# Designing a minibinder against a Rhodospirillales toxin

The target is a toxin from Rhodospirillales, or possibly one domain of it.

Target sequence: MCKRLRVSAPAKADLAHIGDHTRRVWGAAQKHKYLGLIKDKFNALRRMPGLGASRNDIAAGLRALMAERHIIFYRETQTELEIVRVLHGNMDVEALREGVLSVEL

Starting binder: SELERFLRTNPDPELRDVARRAIRAQRRHPGNAELRRKVRAFVRRPDDAALIDLEMLVEQLEDEQ

Backbone model:
Amino acid sequence: MCKRLRVSAPAKADLAHIGDHTRRVWGAAQKHKYLGLIKDKFNALRRMPGLGASRNDIAAGLRALMAERHIIFYRETQTELEIVRVLHGNMDVEALREGVLSVEL
Amino acid sequence: SELERFLRTNPDPELRDVARRAIRAQRRHPGNAELRRKVRAFVRRPDDAALIDLEMLVEQLEDEQ
Repeated sequence: MCKRLRVSAPAKADLAHIGDHTRRVWGAAQKHKYLGLIKDKFNALRRMPGLGASRNDIAAGLRALMAERHIIFYRETQTELEIVRVLHGNMDVEALREGVLSVEL
Repeated sequence: SELERFLRTNPDPELRDVARRAIRAQRRHPGNAELRRKVRAFVRRPDDAALIDLEMLVEQLEDEQ
């Protein structure tokens, strides 16, 4: 079964921010490596959507997968796997909840 | 095409690899509006988000072949 993976607009903004920050702090080579690891996780999720842990406590159907210093929030529908957000893992619980829920709009 | 012009003017090997794969994907899927939209976004501003977004779609289309 091969569902279409879709990166939401908020998640695209998250990735752009991660890329800009990583490039400025660590340089282009480290940015490339880091974003490559995130992309590898997206590919793993496309093939194995159940890989991440359930986060129904945040939103119905939501799952989360650790990717280095970030958490990939995603959900699966009958036709798609949607990357909802890519948020820094050191954010506190309330900030993570607010960041994820703001995508629902 | 936009991607052929991009290849003539952009030396970044990673961006070029995705552009070449996208050309092949467009040839095999000429009516794919989502692919056309992501290609335009990528060539207009080839930042990390556009690169990943296009690359994920291209990879999915390659798997379907």

All structures and binding outcomes here come from computation, and none has been measured.

## Round 1: M56→E

With M56→E, in helix 4, the binder is predicted to bind far worse, and the parent stays. Methionine lies against target L5, K39, F42 and N43, whereas the variant finds no reliable placement. A carboxylate is probably costly beside leucine and phenylalanine, where it would shed water, even with a lysine nearby.

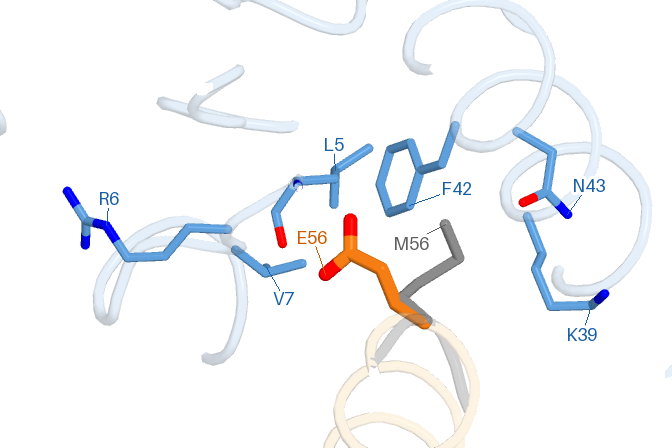
M56→E laid onto the parent's pose near target L5, K39, F42 and N43, with the old side chain gray, the new one orange and target residues blue. In every panel, a dashed line is a polar contact in that particular model; the discussion ignores those that don't recur across predictions.

## Round 2: M56→F

The substitution M56→F is predicted to bind worse and is dropped. Phenylalanine keeps the contacts with target L5, K39 and F42 but loses N43. Binder I52 also leaves target F42, and binder E59 loses its hydrogen bond to target N43. The rigid ring may crowd a space that flexible methionine can adapt to.

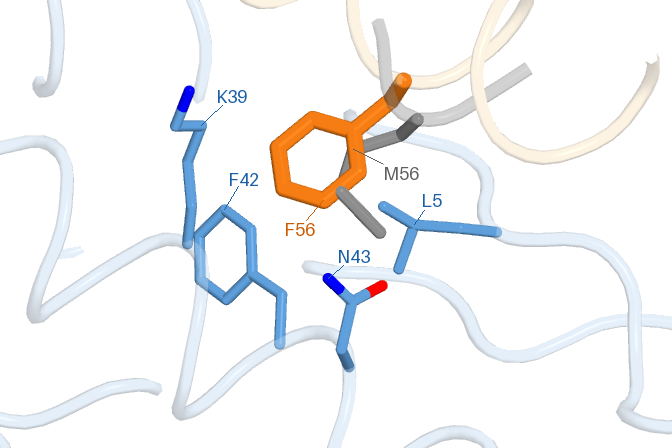
M56→F with target L5, K39, F42 and N43.

## Round 3: D48→L and Q60→E

Together, D48→L and Q60→E in helix 4 are predicted to bind far worse, so neither is kept. In the parent, D48 rests on target K31 and L35 and forms a salt bridge with K31, while Q60 lies against target R4 and hydrogen-bonds to the target backbone at L5. The variant has no dependable pose, and either substitution could be responsible.

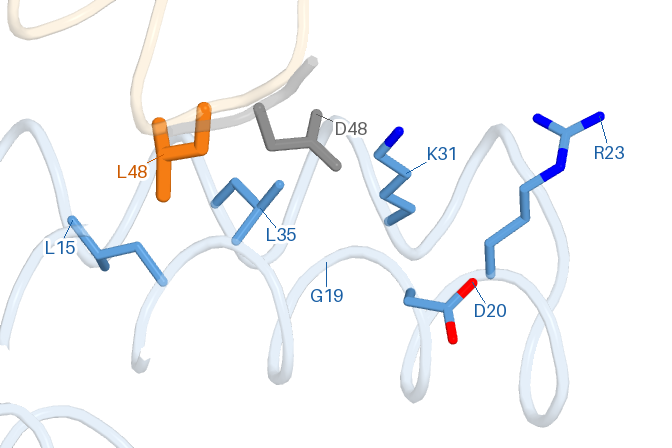
D48→L with target K31, L35 and nearby residues.

## Round 4: D53→Y

Predicted binding is worse with D53→Y in helix 4, and the parent stands. Aspartate forms a salt bridge with target K12. Tyrosine instead reaches target L5, R6 and V7, hydrogen-bonding to the V7 backbone. Elsewhere, binder E14 and E59 lose their hydrogen bonds. The new contacts apparently cannot repay the lost charge pair and the wider disturbance.

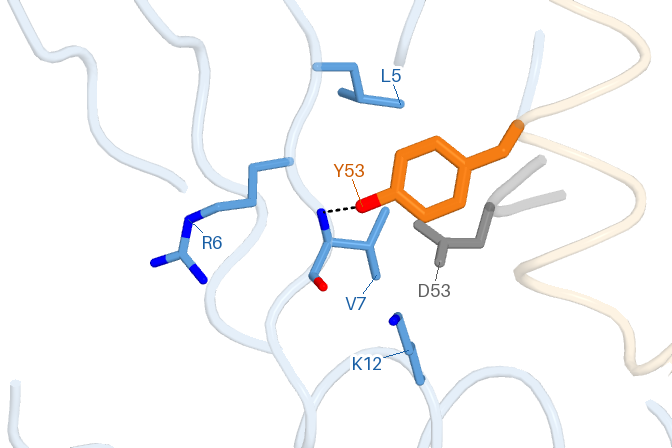
D53→Y with target L5, R6, V7 and K12.

## Round 5: E34→L and D48→L

The pair E34→L, in helix 3, and D48→L is predicted to bind far worse and is discarded. These leucines remove the acids that pair with target R4 and K31, respectively, and no convincing complex emerges. D48→L is shared with round 3, which makes it a suspect, though neither round tests it alone.

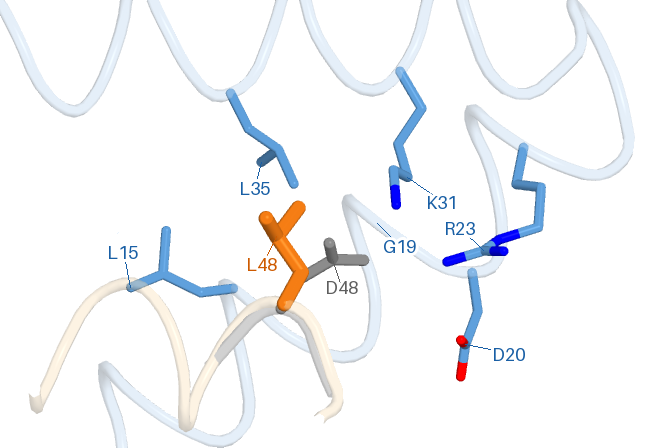
D48→L laid onto the parent's pose near target K31 and L35.

## Round 6: E59→D

E59→D, in helix 4, is predicted to bind better and becomes the parent. Glutamate hydrogen-bonds to target N43; aspartate keeps that bond and adds a salt bridge with target K39. Being one methylene shorter may place the carboxylate where it can serve both partners.

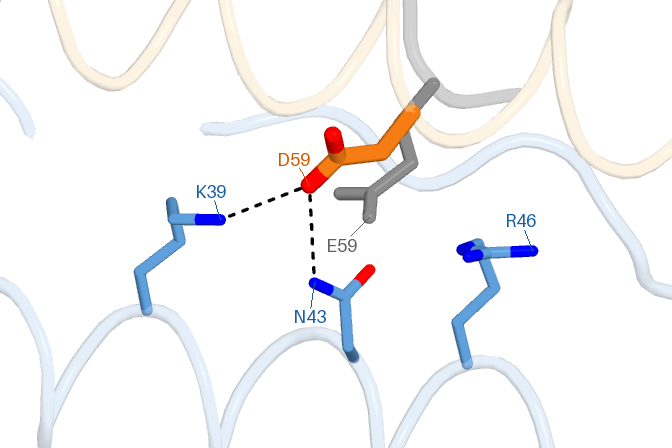
E59→D with target K39, N43 and R46.

## Round 7: A49→L

A binder carrying A49→L in helix 4 is predicted to bind far worse, so alanine stays. Both side chains touch target K12. With leucine, however, binder I52 loses target L15 and F42, and binder D53 no longer lies against K12. Leucine may be too large here, wedging the helix away from the target.

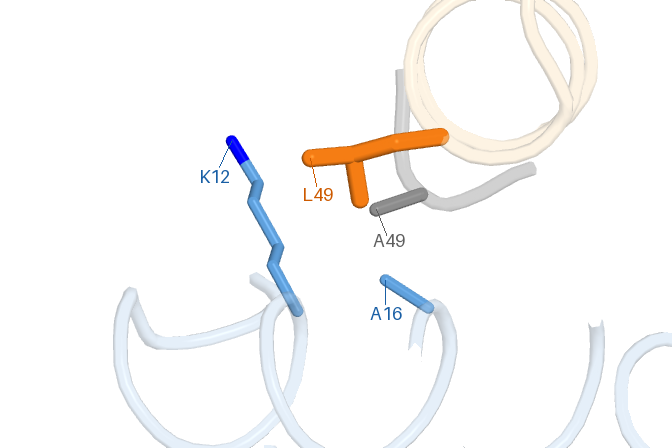
A49→L with target K12 and A16.

## Round 8: Q60→R

Q60→R is predicted to bind far worse and is set aside. In this parent, glutamine lies against target R4 and R46 and hydrogen-bonds to the target's L5 backbone. Arginine retains only R4, bringing one positive charge close to another. Repulsion probably compounds the loss of the hydrogen bond.

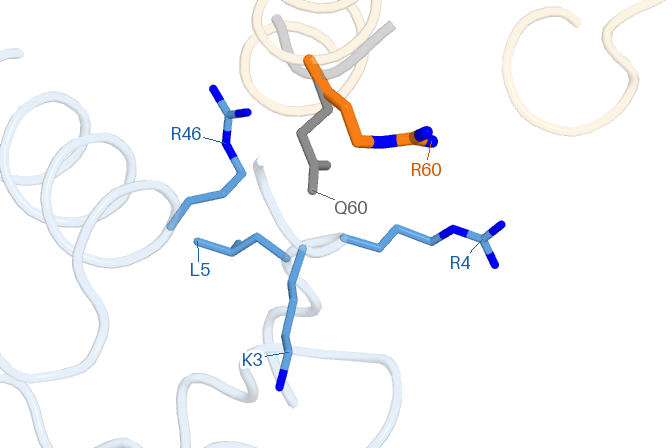
Q60→R with target K3, R4, L5 and R46.

## Round 9: Q60→I

With Q60→I the design is predicted to bind worse, and glutamine remains. Isoleucine still touches target R4 and R46, but its hydrocarbon side chain cannot hydrogen-bond to the target's L5 backbone. Binder D48 also comes close to the like-charged target D20. Packing alone seems unable to replace the amide.

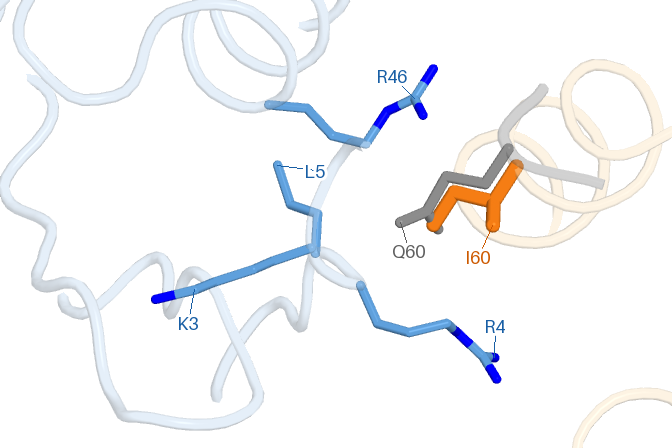
Q60→I with target K3, R4, L5 and R46.

## Round 10: E14→D

E14→D, in helix 2, is predicted to bind about as well as the parent, which is retained. Either acid rests on target H32 and hydrogen-bonds to it, suggesting that this contact tolerates a change in length. Binder D48 again approaches target D20, with no evident net cost.

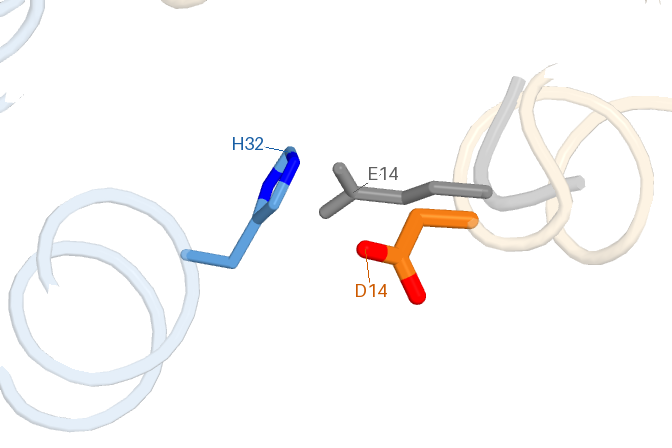
E14→D with target H32.

## Round 11: D53→E

Although it preserves the charge, D53→E is predicted to bind far worse and is not kept. Glutamate maintains the salt bridge with target K12 but rests on target V7 instead. Binder I52 loses target L35, and binder Q60 loses target R4. As with tyrosine, a longer side chain here seems to unsettle the rest of the helix.

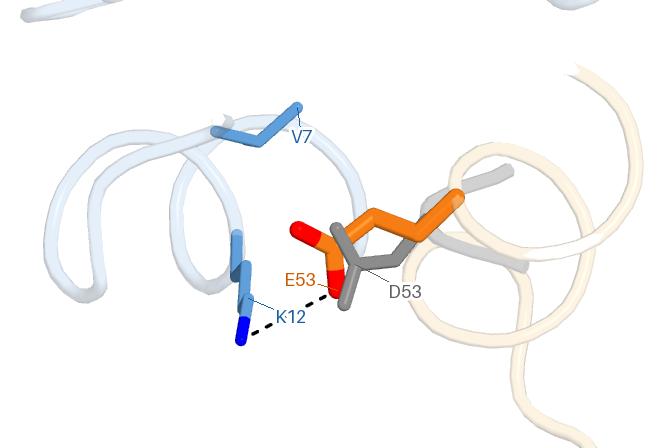
D53→E with target V7 and K12.

## Round 12: L57→E

The design with L57→E in helix 4 is predicted to bind better and takes over as parent. Leucine has no consistent contact with the target, whereas glutamate forms a salt bridge with target R4. Binder R37 replaces binder K38 as the like charge near target K12. The gain plausibly comes from giving an unused position a complementary charge.

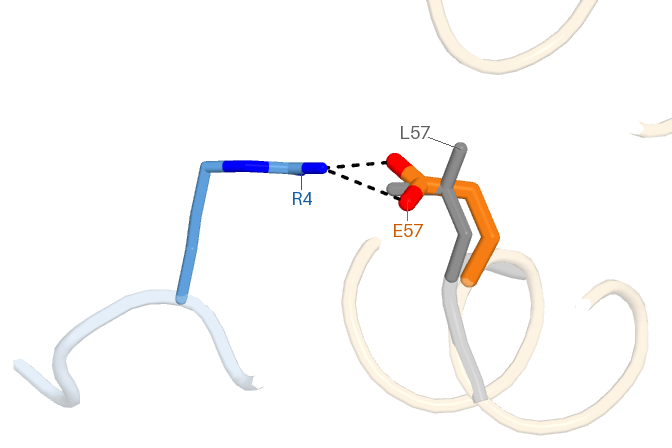
L57→E with target R4.

## Round 13: I52→S

Predicted binding is far worse with I52→S in helix 4, and isoleucine stays. It sits against target L15, L35 and F42, a hydrophobic patch, while the serine variant has no reliable pose. A small polar side chain would probably leave that greasy surface poorly covered.

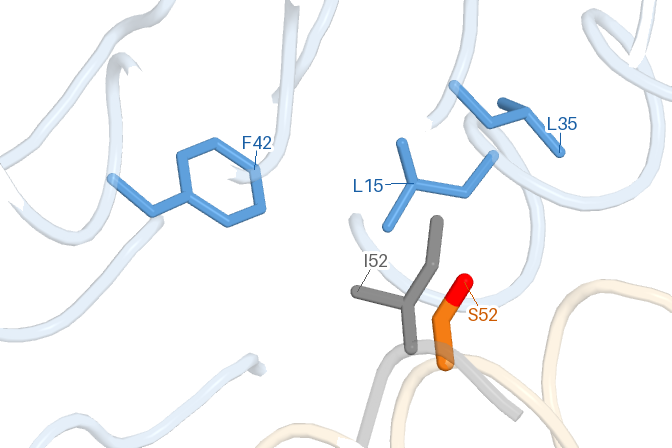
I52→S with target L15, L35 and F42.

## Round 14: Q60→P

Q60→P is predicted to bind far worse, leaving the parent in place. Glutamine touches target R4 and R46; proline holds no lasting contact. Binder D59 loses its hydrogen bond to target N43 and binder D63 its salt bridge with R46, though binder E55 gains one with target K39. Proline lacks a backbone NH and probably distorts this end of helix 4.

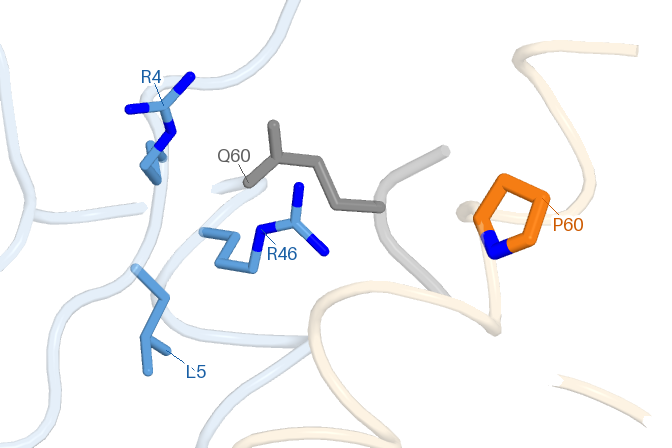
Q60→P with target R4, L5 and R46.

## Round 15: D63→Y

Near the end of helix 4, D63→Y is predicted to bind far worse and is dropped. Aspartate forms salt bridges with target R46 and R47, but tyrosine only grazes target C2 and R46. These adjacent arginines appear to need a negative partner, which a neutral ring cannot supply.

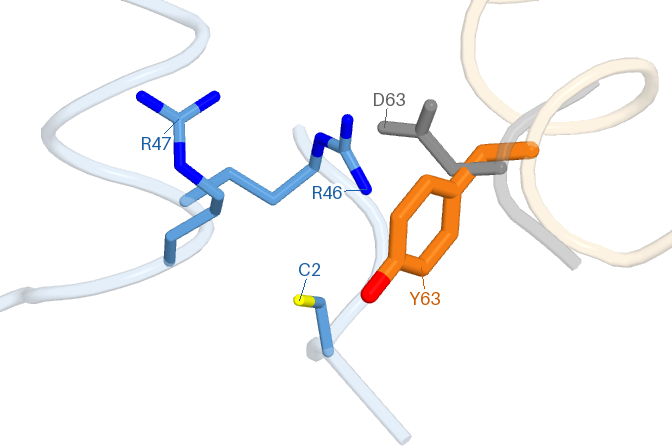
D63→Y with target C2, R46 and R47.

## Round 16: M56→L

M56→L is predicted to bind better, giving a new parent. Leucine keeps target K39 and F42 but gives up L5 and N43, and binder I52 also loses target F42. These losses do not explain the gain. Leucine may suit the site because it is nonpolar, unlike glutamate, smaller than phenylalanine and less flexible than methionine.

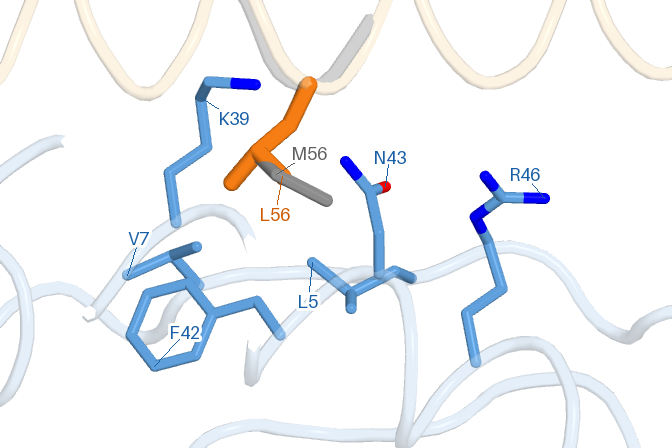
M56→L with target L5, K39, F42 and N43.

## Round 17: D59→E

Reversing round 6 with D59→E leaves predicted binding about the same, so aspartate is retained. Both acids now form the salt bridge with target K39 and the hydrogen bond to target N43. Aspartate's earlier advantage may therefore depend on its surroundings, since binder positions 56 and 57 have changed in the meantime.

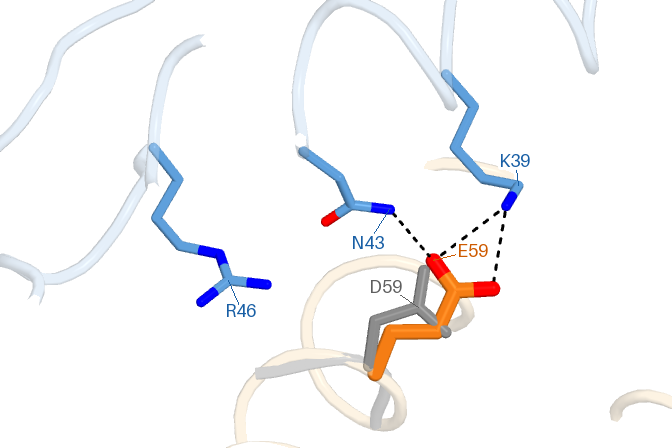
D59→E with target K39, N43 and R46.

## Round 18: D48→N

With D48→N alone, the binder is predicted to bind far worse, and the parent stays. Asparagine still rests on target K31 and L35, and it hydrogen-bonds to target K31 and D20. This removes the like-charge encounter with D20 but also the salt bridge with K31, which binder E14 picks up. Since the shape barely changes, the charge at position 48 appears to matter, consistent with rounds 3 and 5.

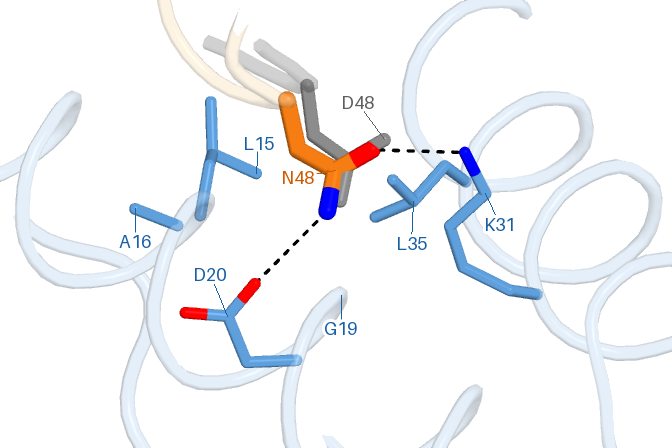
D48→N with target D20, K31, L35 and nearby residues.

## Round 19: E14→N and A49→V

Combined, E14→N and A49→V are predicted to bind better, and both are carried forward. Asparagine stays against target H32 without glutamate's hydrogen bond. Valine touches target K12, as alanine does, and adds target A16. Binder D53 stops lying against K12 but keeps its salt bridge. Valine may fill a gap too small for leucine, but neither substitution is tested alone, so neither can claim the gain.

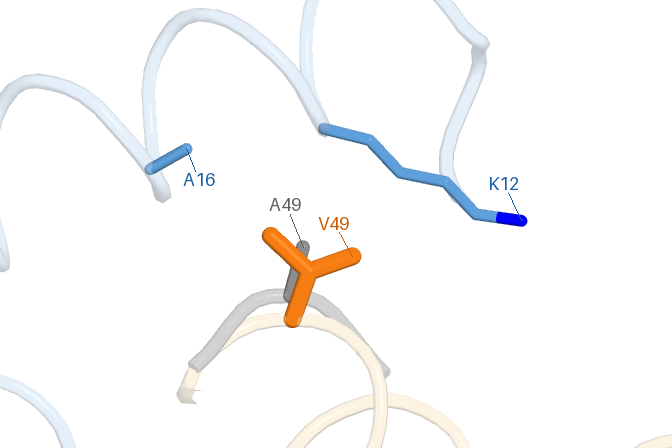
A49→V with target K12 and A16.

## The final design

The best design overall comes from round 19 and carries E14→N, A49→V, M56→L, L57→E and E59→D. It is predicted to bind far better than the starting binder, with a confidently modelled interface.

Final binder: SELERFLRTNPDPNLRDVARRAIRAQRRHPGNAELRRKVRAFVRRPDDVALIDLELEVDQLEDEQ

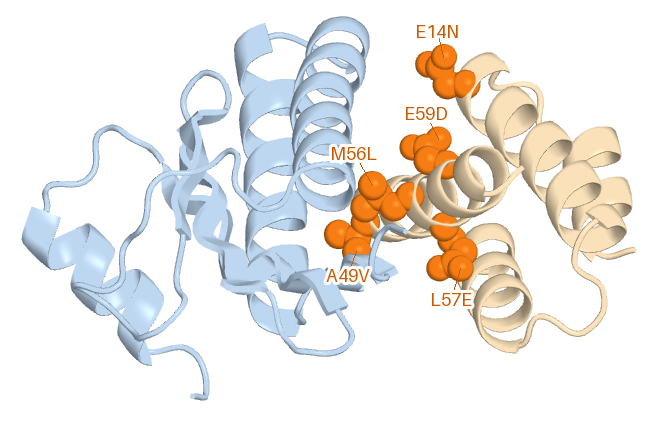
The final complex, with the target pale blue, the binder pale orange and side chains that differ from the start as orange spheres.

## What this target wants from a binder

The predictions favor a helix, here helix 4, that sets nonpolar side chains against a hydrophobic patch and acids against the surrounding lysines and arginines. At the center, they favor binder I52 on target L35 and binder L56 on target K39 and F42. Binder position 49, facing target K12 and A16, accommodates alanine or valine.

Around this core, they favor binder D48 for target K31, D53 for K12, E57 for R4, and D63 for R46 and R47. Binder position 59 takes either acid in the later background, engaging target K39 and N43. Glutamine is preferred at binder position 60, where it can hydrogen-bond to the target's L5 backbone. Outside helix 4, binder E34 also pairs with target R4, though it is never changed alone, and binder position 14 seems tolerant beside target H32.

The predictions disfavor serine at binder position 52, glutamate or phenylalanine at 56, leucine at 49, longer side chains at 53, loss of the charge at 48 or 63, and arginine, isoleucine or proline at 60.